# Substitutions in a minibinder against a CdiI immunity protein

The target is a CdiI immunity protein domain-containing protein from Nonomuraea.

Target sequence: MGAIGSMSDRDLQTIKECLHAAVDGPFFPDWEFQTLMGFSREEVSAIAQAWPHTDDPGEQDDAVNNVLNMLLGYPHGQWSSWPEYSSATPQDIARLLARWRGDDGFDSTPEGTFDRLR

Starting binder sequence: MLRRKKENENQKYRIIVILQSGDKLRVEVYYAATEEELKELVEEILELIVSGDPRFSPDANRAYIIVYQRTGNKFIITRIRRLDLRRR

Here is the predicted structure of the unmutated complex.
């Protein structure tokens, strides 16, 4: 059961919103979805609809990891649409991702999640 | 220079390079079988991006390198690197 057992109700709701945003929102084009996400849109949709229940905790854990990383790191250019899907800020998502991966530090801002080489 | 364009079961790593030119994105996909190959491939990609190689949109102002590791039958994101290319 990945990190889900340590998540607050608020965190579980935010993850649900992120999963549905990835499936339904304008963030990831169909022709690139499986390549970028590592899962098909249908697979993520099934995980989102069953959330937080799963028959495959490892798959659920992996899907959440990839969705959160891609929402924060992929240059979708659609942050203006984000409030339609969640009230969580990108900072909230970055902190959630850090907790999901087991990193509990406060430096889990969107800037702290990705390398800045220049 | 190592180039891996097709996924197969022996490839433990996927690398996606995204080149951003204003609002346009160009996506390139590579694979590596070992951690050593991954490191060499990422270094080669970085050199090609910095040198303005045509495969990597020499007019790009930003690049993203997304590294995945295979876990079972899925690729799991392990790192996303962002490069500011405006000084090139």
């Amino acid at each position: 059961m990945g990190a889900i057992g340590s998540m607050s109700d608020r965190d579980l709701q935010t993850i649900k919103e992120c999963l549905h945003a990835a499936v339904d929102g304008p963030f990831f084009p169909d022709w690139e979805f499986q390549t970028l996400m590592g899962f098909s849109r249908e697979e993520v949709s099934a995980i989102a609809q069953a959330w937080p229940h799963t028959d495959d905790p490892g798959e659920q854990d992996d899907a959440v990891n990839n969705v959160l990383n891609m929402l924060l790191g992929y240059p979708h250019g659609q942050w203006s649409s984000w409030p339609e899907y969640s009230s969580a800020t990108p900072q909230d998502i970055a902190r959630l991702l850090a907790r999901w991966r087991g990193d509990d530090g406060f430096d889990s801002t969107p800037e702290g999640t990705f390398d800045r080489l220049r | 220079m190592l180039r891996r364009k097709k996924e197969n079961e022996n490839q433990k790593y996927r690398i996606i390079v995204i080149l951003q030119s204003g609002d346009k994105l160009r996506v390139e996909v590579y694979y590596a079988a070992t951690e050593e190959e991954l490191k060499e491939l990422v270094e080669e990609i970085l050199e090609l991006i910095v040198s303005g190689d045509p495969r990597f949109s020499p007019d790009a102002n930003r690049a993203y390198i997304i590294v995945y590791q295979r876990t079972g039958n899925k690729f799991i994101i392990t790192r996303i690197r962002r490069l500011d290319l405006r000084r090139r």

All structures and binding outcomes here are computational predictions, and none has been measured.

## The binder's fourth strand and its neighbors

What happens with I76S, which puts a small polar side chain on the binder's fourth strand?

Predicted binding is improved, and this design becomes the baseline for the next round. I76 rested against target D62, whereas S76 hydrogen-bonds to target N65. The binder shifts, bringing its T71 to target D62 and its R82 to target D115 while giving up some packing on target L36 and P75. The smaller side chain may let the strand settle better against the target helix.

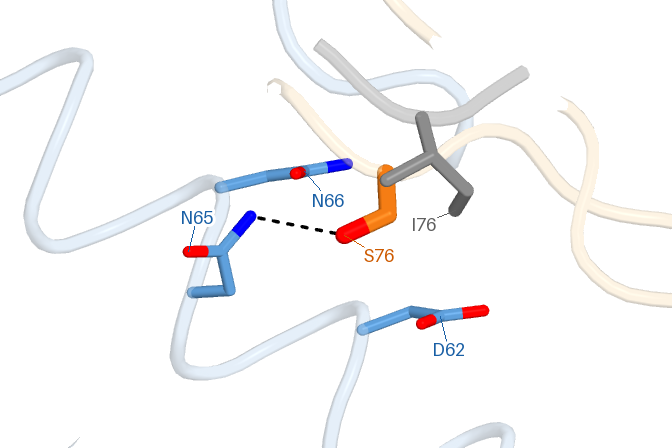
I76S beside target D62, N65 and N66, with the old side chain in gray, the new one in orange and target residues in blue. Each close-up shows one of several predicted models, with close polar atoms joined by dashes; a bond that most other predictions lack is treated as absent in the text.

How do K74R and I80V, on the same strand, fare together?

The pair comes out far behind in the prediction and is dropped. Binder K74 formed a salt bridge with target E43, but arginine pairs with target D56 and D62 instead. The shorter V80 moves from target N69 to F114, and binder R82 loses its hold on target D115. Both substitutions look conservative, yet both change partners, and this round cannot separate their effects.

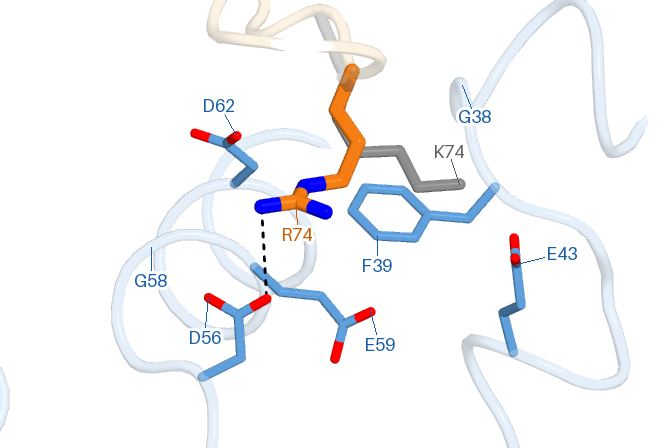
K74R among target F39, E43, D56, E59 and D62.

What follows from I18Y, Y64K and I80V, on the first, third and fourth strands?

This design is expected to be a much weaker binder, so the baseline stays. Y18 adds target L36 and P75 to its contact with target Y74. K64 trades aromatic packing on target P75 for a hydrogen bond to the backbone of target G73, and V80 only grazes target N69. The binder shifts and loses the hydrogen bonds made by its S76 and T71. The new contacts apparently do not repay these losses.

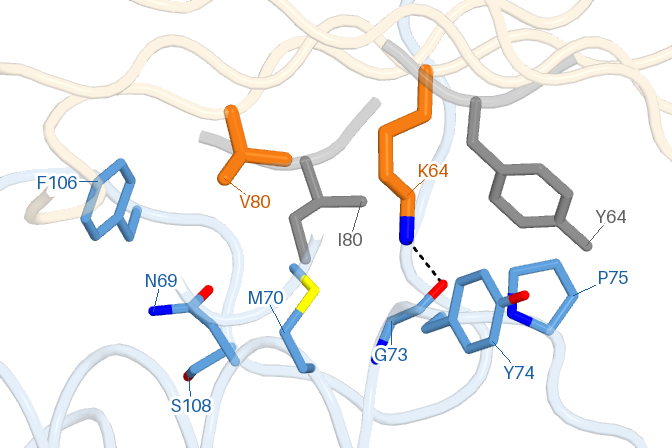
I80V and Y64K near target N69, G73, Y74 and P75.

Where does Y68T on the third strand, combined with R79K and R82N on the fourth, leave the design?

Predicted binding is reduced, and none of them is kept. Binder Y68 hydrogen-bonded to the backbone of target L36, while the much shorter threonine finds no lasting contact. N82 lies against target G112, having lost arginine's salt bridge to target D115. K79 meets target D107 just as arginine did, so the other two substitutions seem the likelier causes.

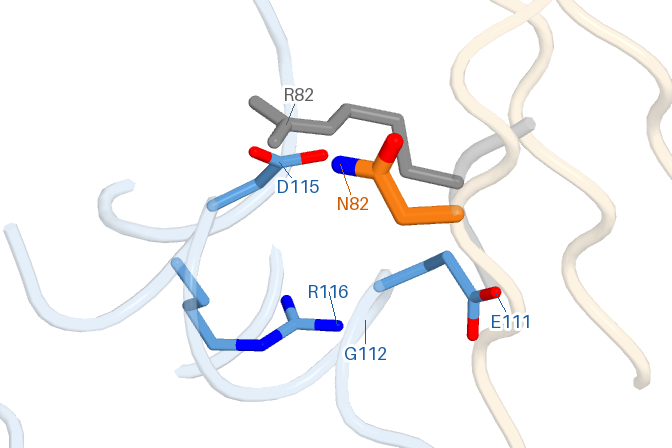
R82N near target E111, G112, D115 and R116.

## Along the target's G38 loop and N66 helix

What does F75N, an amide in place of a ring on the fourth strand, do alone?

It greatly reduces predicted binding and is discarded. The backbone of binder F75 hydrogen-bonded to target N66, but the variant cannot be placed on the target reliably. Asparagine has the same backbone atoms, so that bond does not explain the result. The ring may help hold the strand in its binding shape.

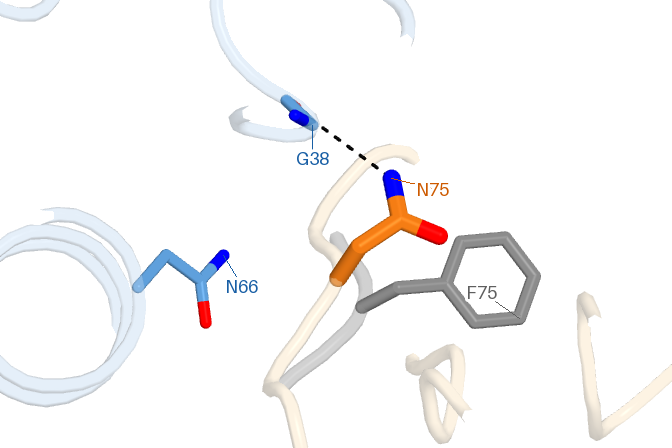
F75N with target G38 and N66.

How does the design respond to V29I on the second strand, with K74R and T78V on the fourth?

It comes out behind in the prediction, leaving the baseline in place. Binder position 29 only brushes target T35 with either side chain, and V78 gains a backbone hydrogen bond to target R101. R74 forms a salt bridge with target E59 in place of E43, and binder R82 parts from target D115. The lost charge pairs may outweigh the gains.

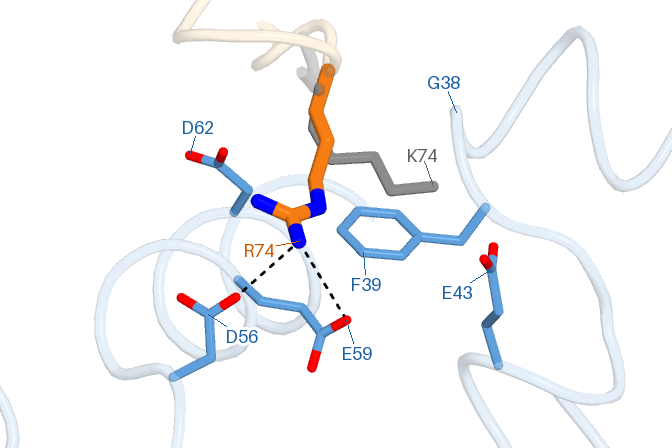
K74R surrounded by target F39, E43, D56, E59 and D62.

What is the effect of F75Y, which adds only a hydroxyl to the ring?

The variant is expected to be a weaker binder, so phenylalanine stays. The backbone hydrogen bond to target N66 survives. Farther away, binder R14 stops packing against target T35 and binder R82 leaves target D115, while binder L83 gains target L117. Nothing local explains the decline, but an aromatic ring alone is evidently not enough here.

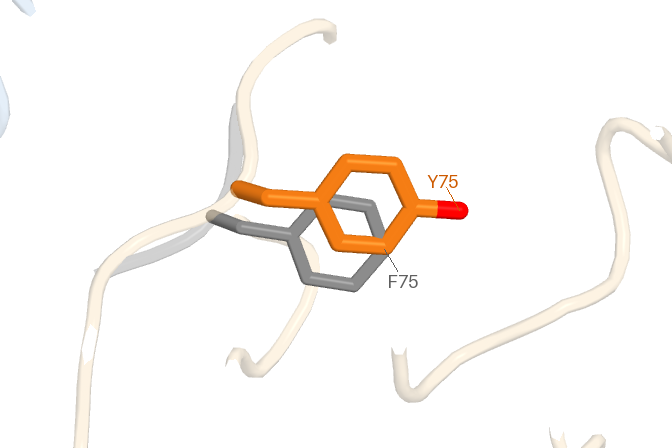
F75Y, with no target residue close enough to be drawn.

What happens when F75N is paired with its neighbor S76A?

Predicted binding is sharply reduced, and both are set aside. N75 hydrogen-bonds to the backbone of target G38 and, through its own backbone, to target D62 and N66. A76 touches target D62 but lacks the hydroxyl that reached target N65. The binder shifts, and its K74 loses target F39 and E43, which may cost more than the new hydrogen bonds return.

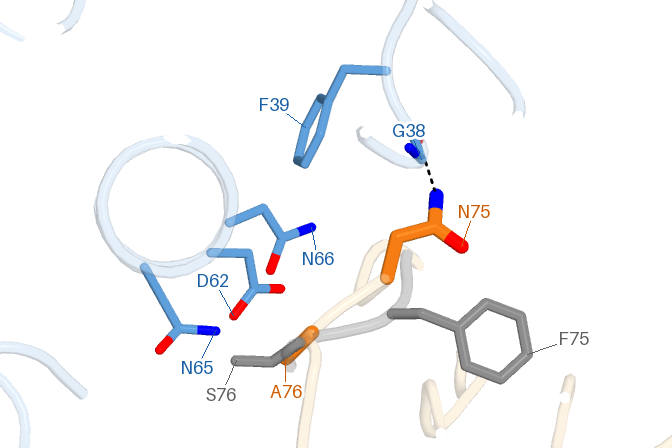
F75N and S76A beside target G38, F39, D62, N65 and N66.

How do R14G on the first strand and I77T on the fourth affect the prediction?

The design falls far behind the baseline and is not kept. No dependable bound arrangement emerges, so only the old contacts offer clues. Binder R14 lay against target T35 and hydrogen-bonded to its backbone, and glycine has no side chain to do this. Binder I77 nestled against target N66, N69 and M70, where a polar hydroxyl may be costly to bury. Either substitution could be responsible.

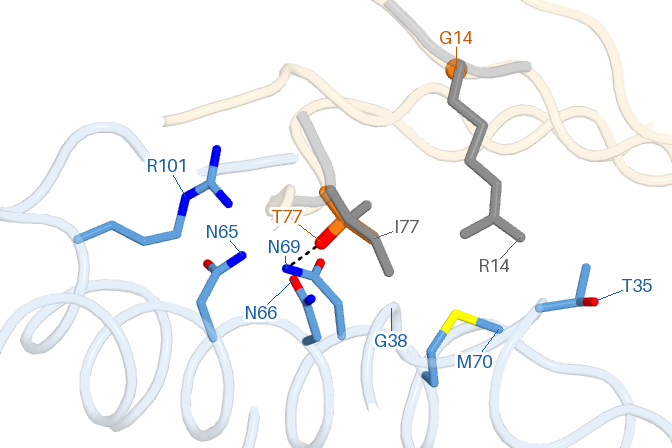
I77T and R14G with target T35, N65, N66, N69 and M70.

What comes of Q69R on the third strand together with S76V?

This design is expected to be a stronger binder and becomes the baseline. Binder position 69 has no lasting target contact before or after. V76 gives up the hydrogen bond to target N65 and leans on target D62. As the binder shifts, its I16 and Y68 regain packing on target L36, and its I18 on target P75, although its T71 and R82 lose contacts. Valine may offer some of isoleucine's packing with less bulk, but a contribution from Q69R cannot be excluded.

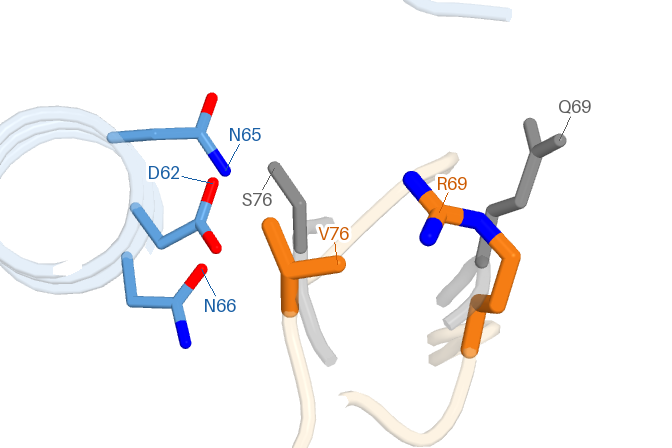
S76V and Q69R with target D62, N65 and N66.

## The acidic patch and the surface around target N69

What does K74R do with no other substitution?

Predicted binding is reduced, so lysine is retained. In this baseline, binder K74 lies against target F39 and forms salt bridges with target E43 and E59. Arginine still touches target F39 and E59 but pairs its charge with target D62, and binder F75 loses a backbone hydrogen bond to target G38. With charge unchanged, the likely issue is shape: lysine's compact tip seems to suit the glutamates better than a broad guanidinium group.

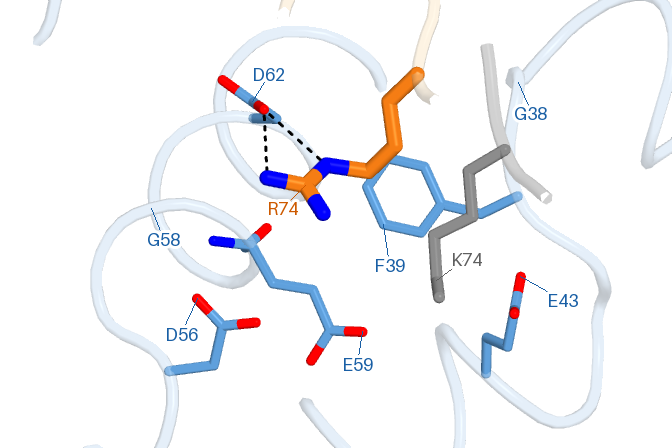
K74R near target G38, F39, E43, E59 and D62.

How does the fourth strand take K74V, F75N and I80R at once?

The combination comes out far behind in the prediction and is dropped. V74 still meets target F39 but has no charge for target E43 and E59. N75 keeps the backbone bond to target N66 and loses the one to target G38. R80 hydrogen-bonds to target N69 and reaches target G73 and T113, apparently too little to compensate.

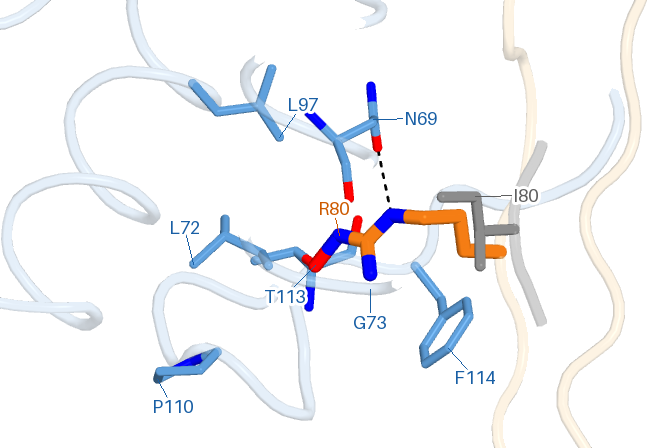
I80R among target N69, G73, T113 and F114.

## Around target L36 and the rim of the interface

What changes with Y68L on the third strand and R79Q on the fourth?

Predicted binding is essentially unchanged, and the baseline stands. L68 loses tyrosine's hydrogen bond to the backbone of target L36 and only skims target L36, M37 and G38. Binder position 79 goes from no lasting contact to a faint one with target L117 and R118. The tyrosine's hydrogen bond thus appears dispensable here, unless R79Q offsets its loss.

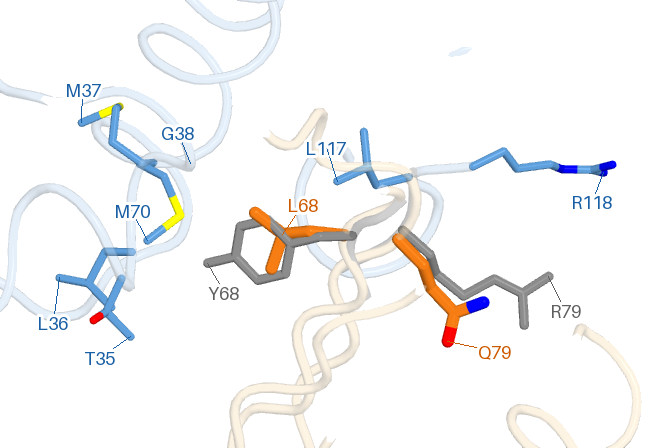
Y68L and R79Q with target L36, M37, G38, L117 and R118.

What results from resizing hydrophobic side chains on the first, second and fourth strands with I16V, V27L and I77V?

The design comes out ahead in the prediction, and all three enter the baseline. V16 draws back from target T35 and L36, while L27 reaches target E32 and L36 from a position that had no stable contact. V77 preserves the backbone hydrogen bonds to target N65 and N66 and the packing against target N66, N69 and M70. Leucine's added reach is a plausible source of the gain, though it is not tested alone.

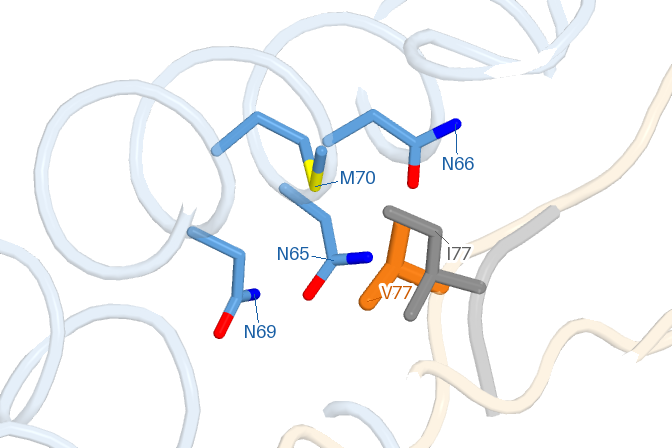
I77V against target N65, N66, N69 and M70.

Do the charge changes K39E on the binder's helix, T71R on its third strand and R79D on its fourth make a difference?

The prediction is about level with the baseline, so they are not carried forward. R71 gains packing and a salt bridge with target D62. Binder position 39 has no steady contact either way, and position 79 swaps a glancing contact with target D107 for one with target R116. The new salt bridge may barely repay the cost of taking its charges from water, or the other substitutions may cancel it.

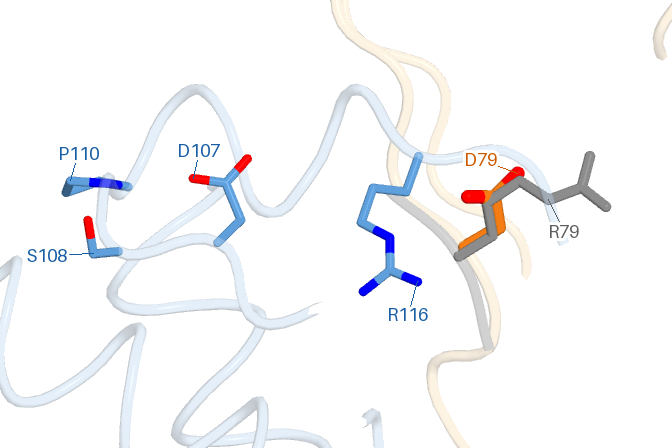
R79D near target D107, S108, P110 and R116.

How does K74R fare on this baseline when joined by R81I, farther along the fourth strand?

A weaker binder is expected, and neither is adopted. Arginine again replaces the salt bridges to target E43 and E59 with one to target D62, while binder position 81 hardly meets the target in either form. The binder shifts, breaking the hydrogen bonds from its R14 to target Q34 and from its F75 to target G38. The resemblance to K74R alone suggests that it is the main cause.

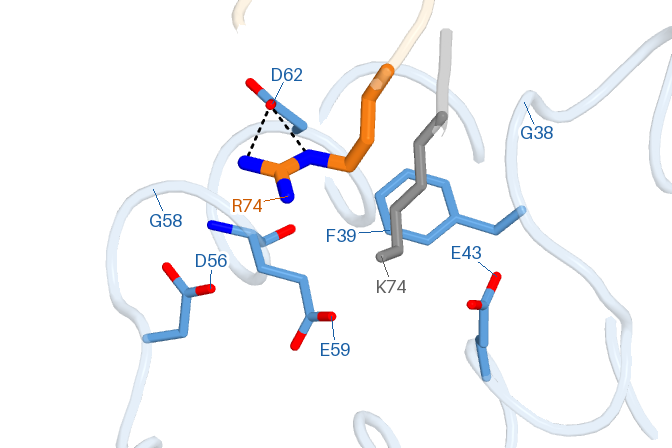
K74R alongside target G38, F39, E43, E59 and D62.

## The interface as a whole

The best design carries I16V, V27L, Q69R, I76V and I77V relative to the start. It is expected to be a much stronger binder than the starting design, and its interface is predicted with confidence.

Final binder sequence: MLRRKKENENQKYRIVVILQSGDKLRLEVYYAATEEELKELVEEILELIVSGDPRFSPDANRAYIIVYRRTGNKFVVTRIRRLDLRRR

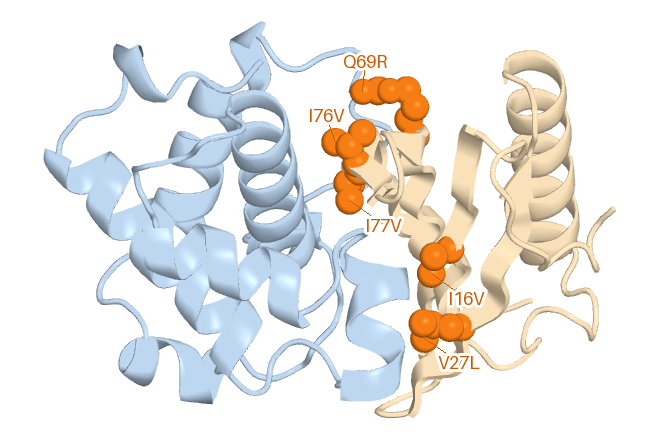
The whole final complex, with the target in pale blue, the binder in pale orange and the side chains that differ from the start as orange spheres.

The predictions favor a binder whose fourth strand hydrogen-bonds through its backbone to target G38, N65 and N66. Along that strand they favor lysine at 74 for target E43 and E59, phenylalanine at 75, and compact valines at 76 and 77, although each valine arrived with other substitutions. Isoleucine at 80 maintains packing against target N69.

Across the rest of the sheet, they favor hydrophobic cover for target Y74 and P75 from binder I18, L25 and Y64, for target M70 from binder I66, and for target L36 from binder L27 and Y68. Binder R14 adds hydrogen bonds to target Q34 and T35.

The clearest substitutions to avoid are K74R, F75N and F75Y, each of which reduces predicted binding alone. Designs containing I80V, or R14G with I77T, also fall far behind, though the blame there is not isolated. Overall, the predictions favor preserving the fit around binder positions 74 to 77 over adding polar contacts elsewhere.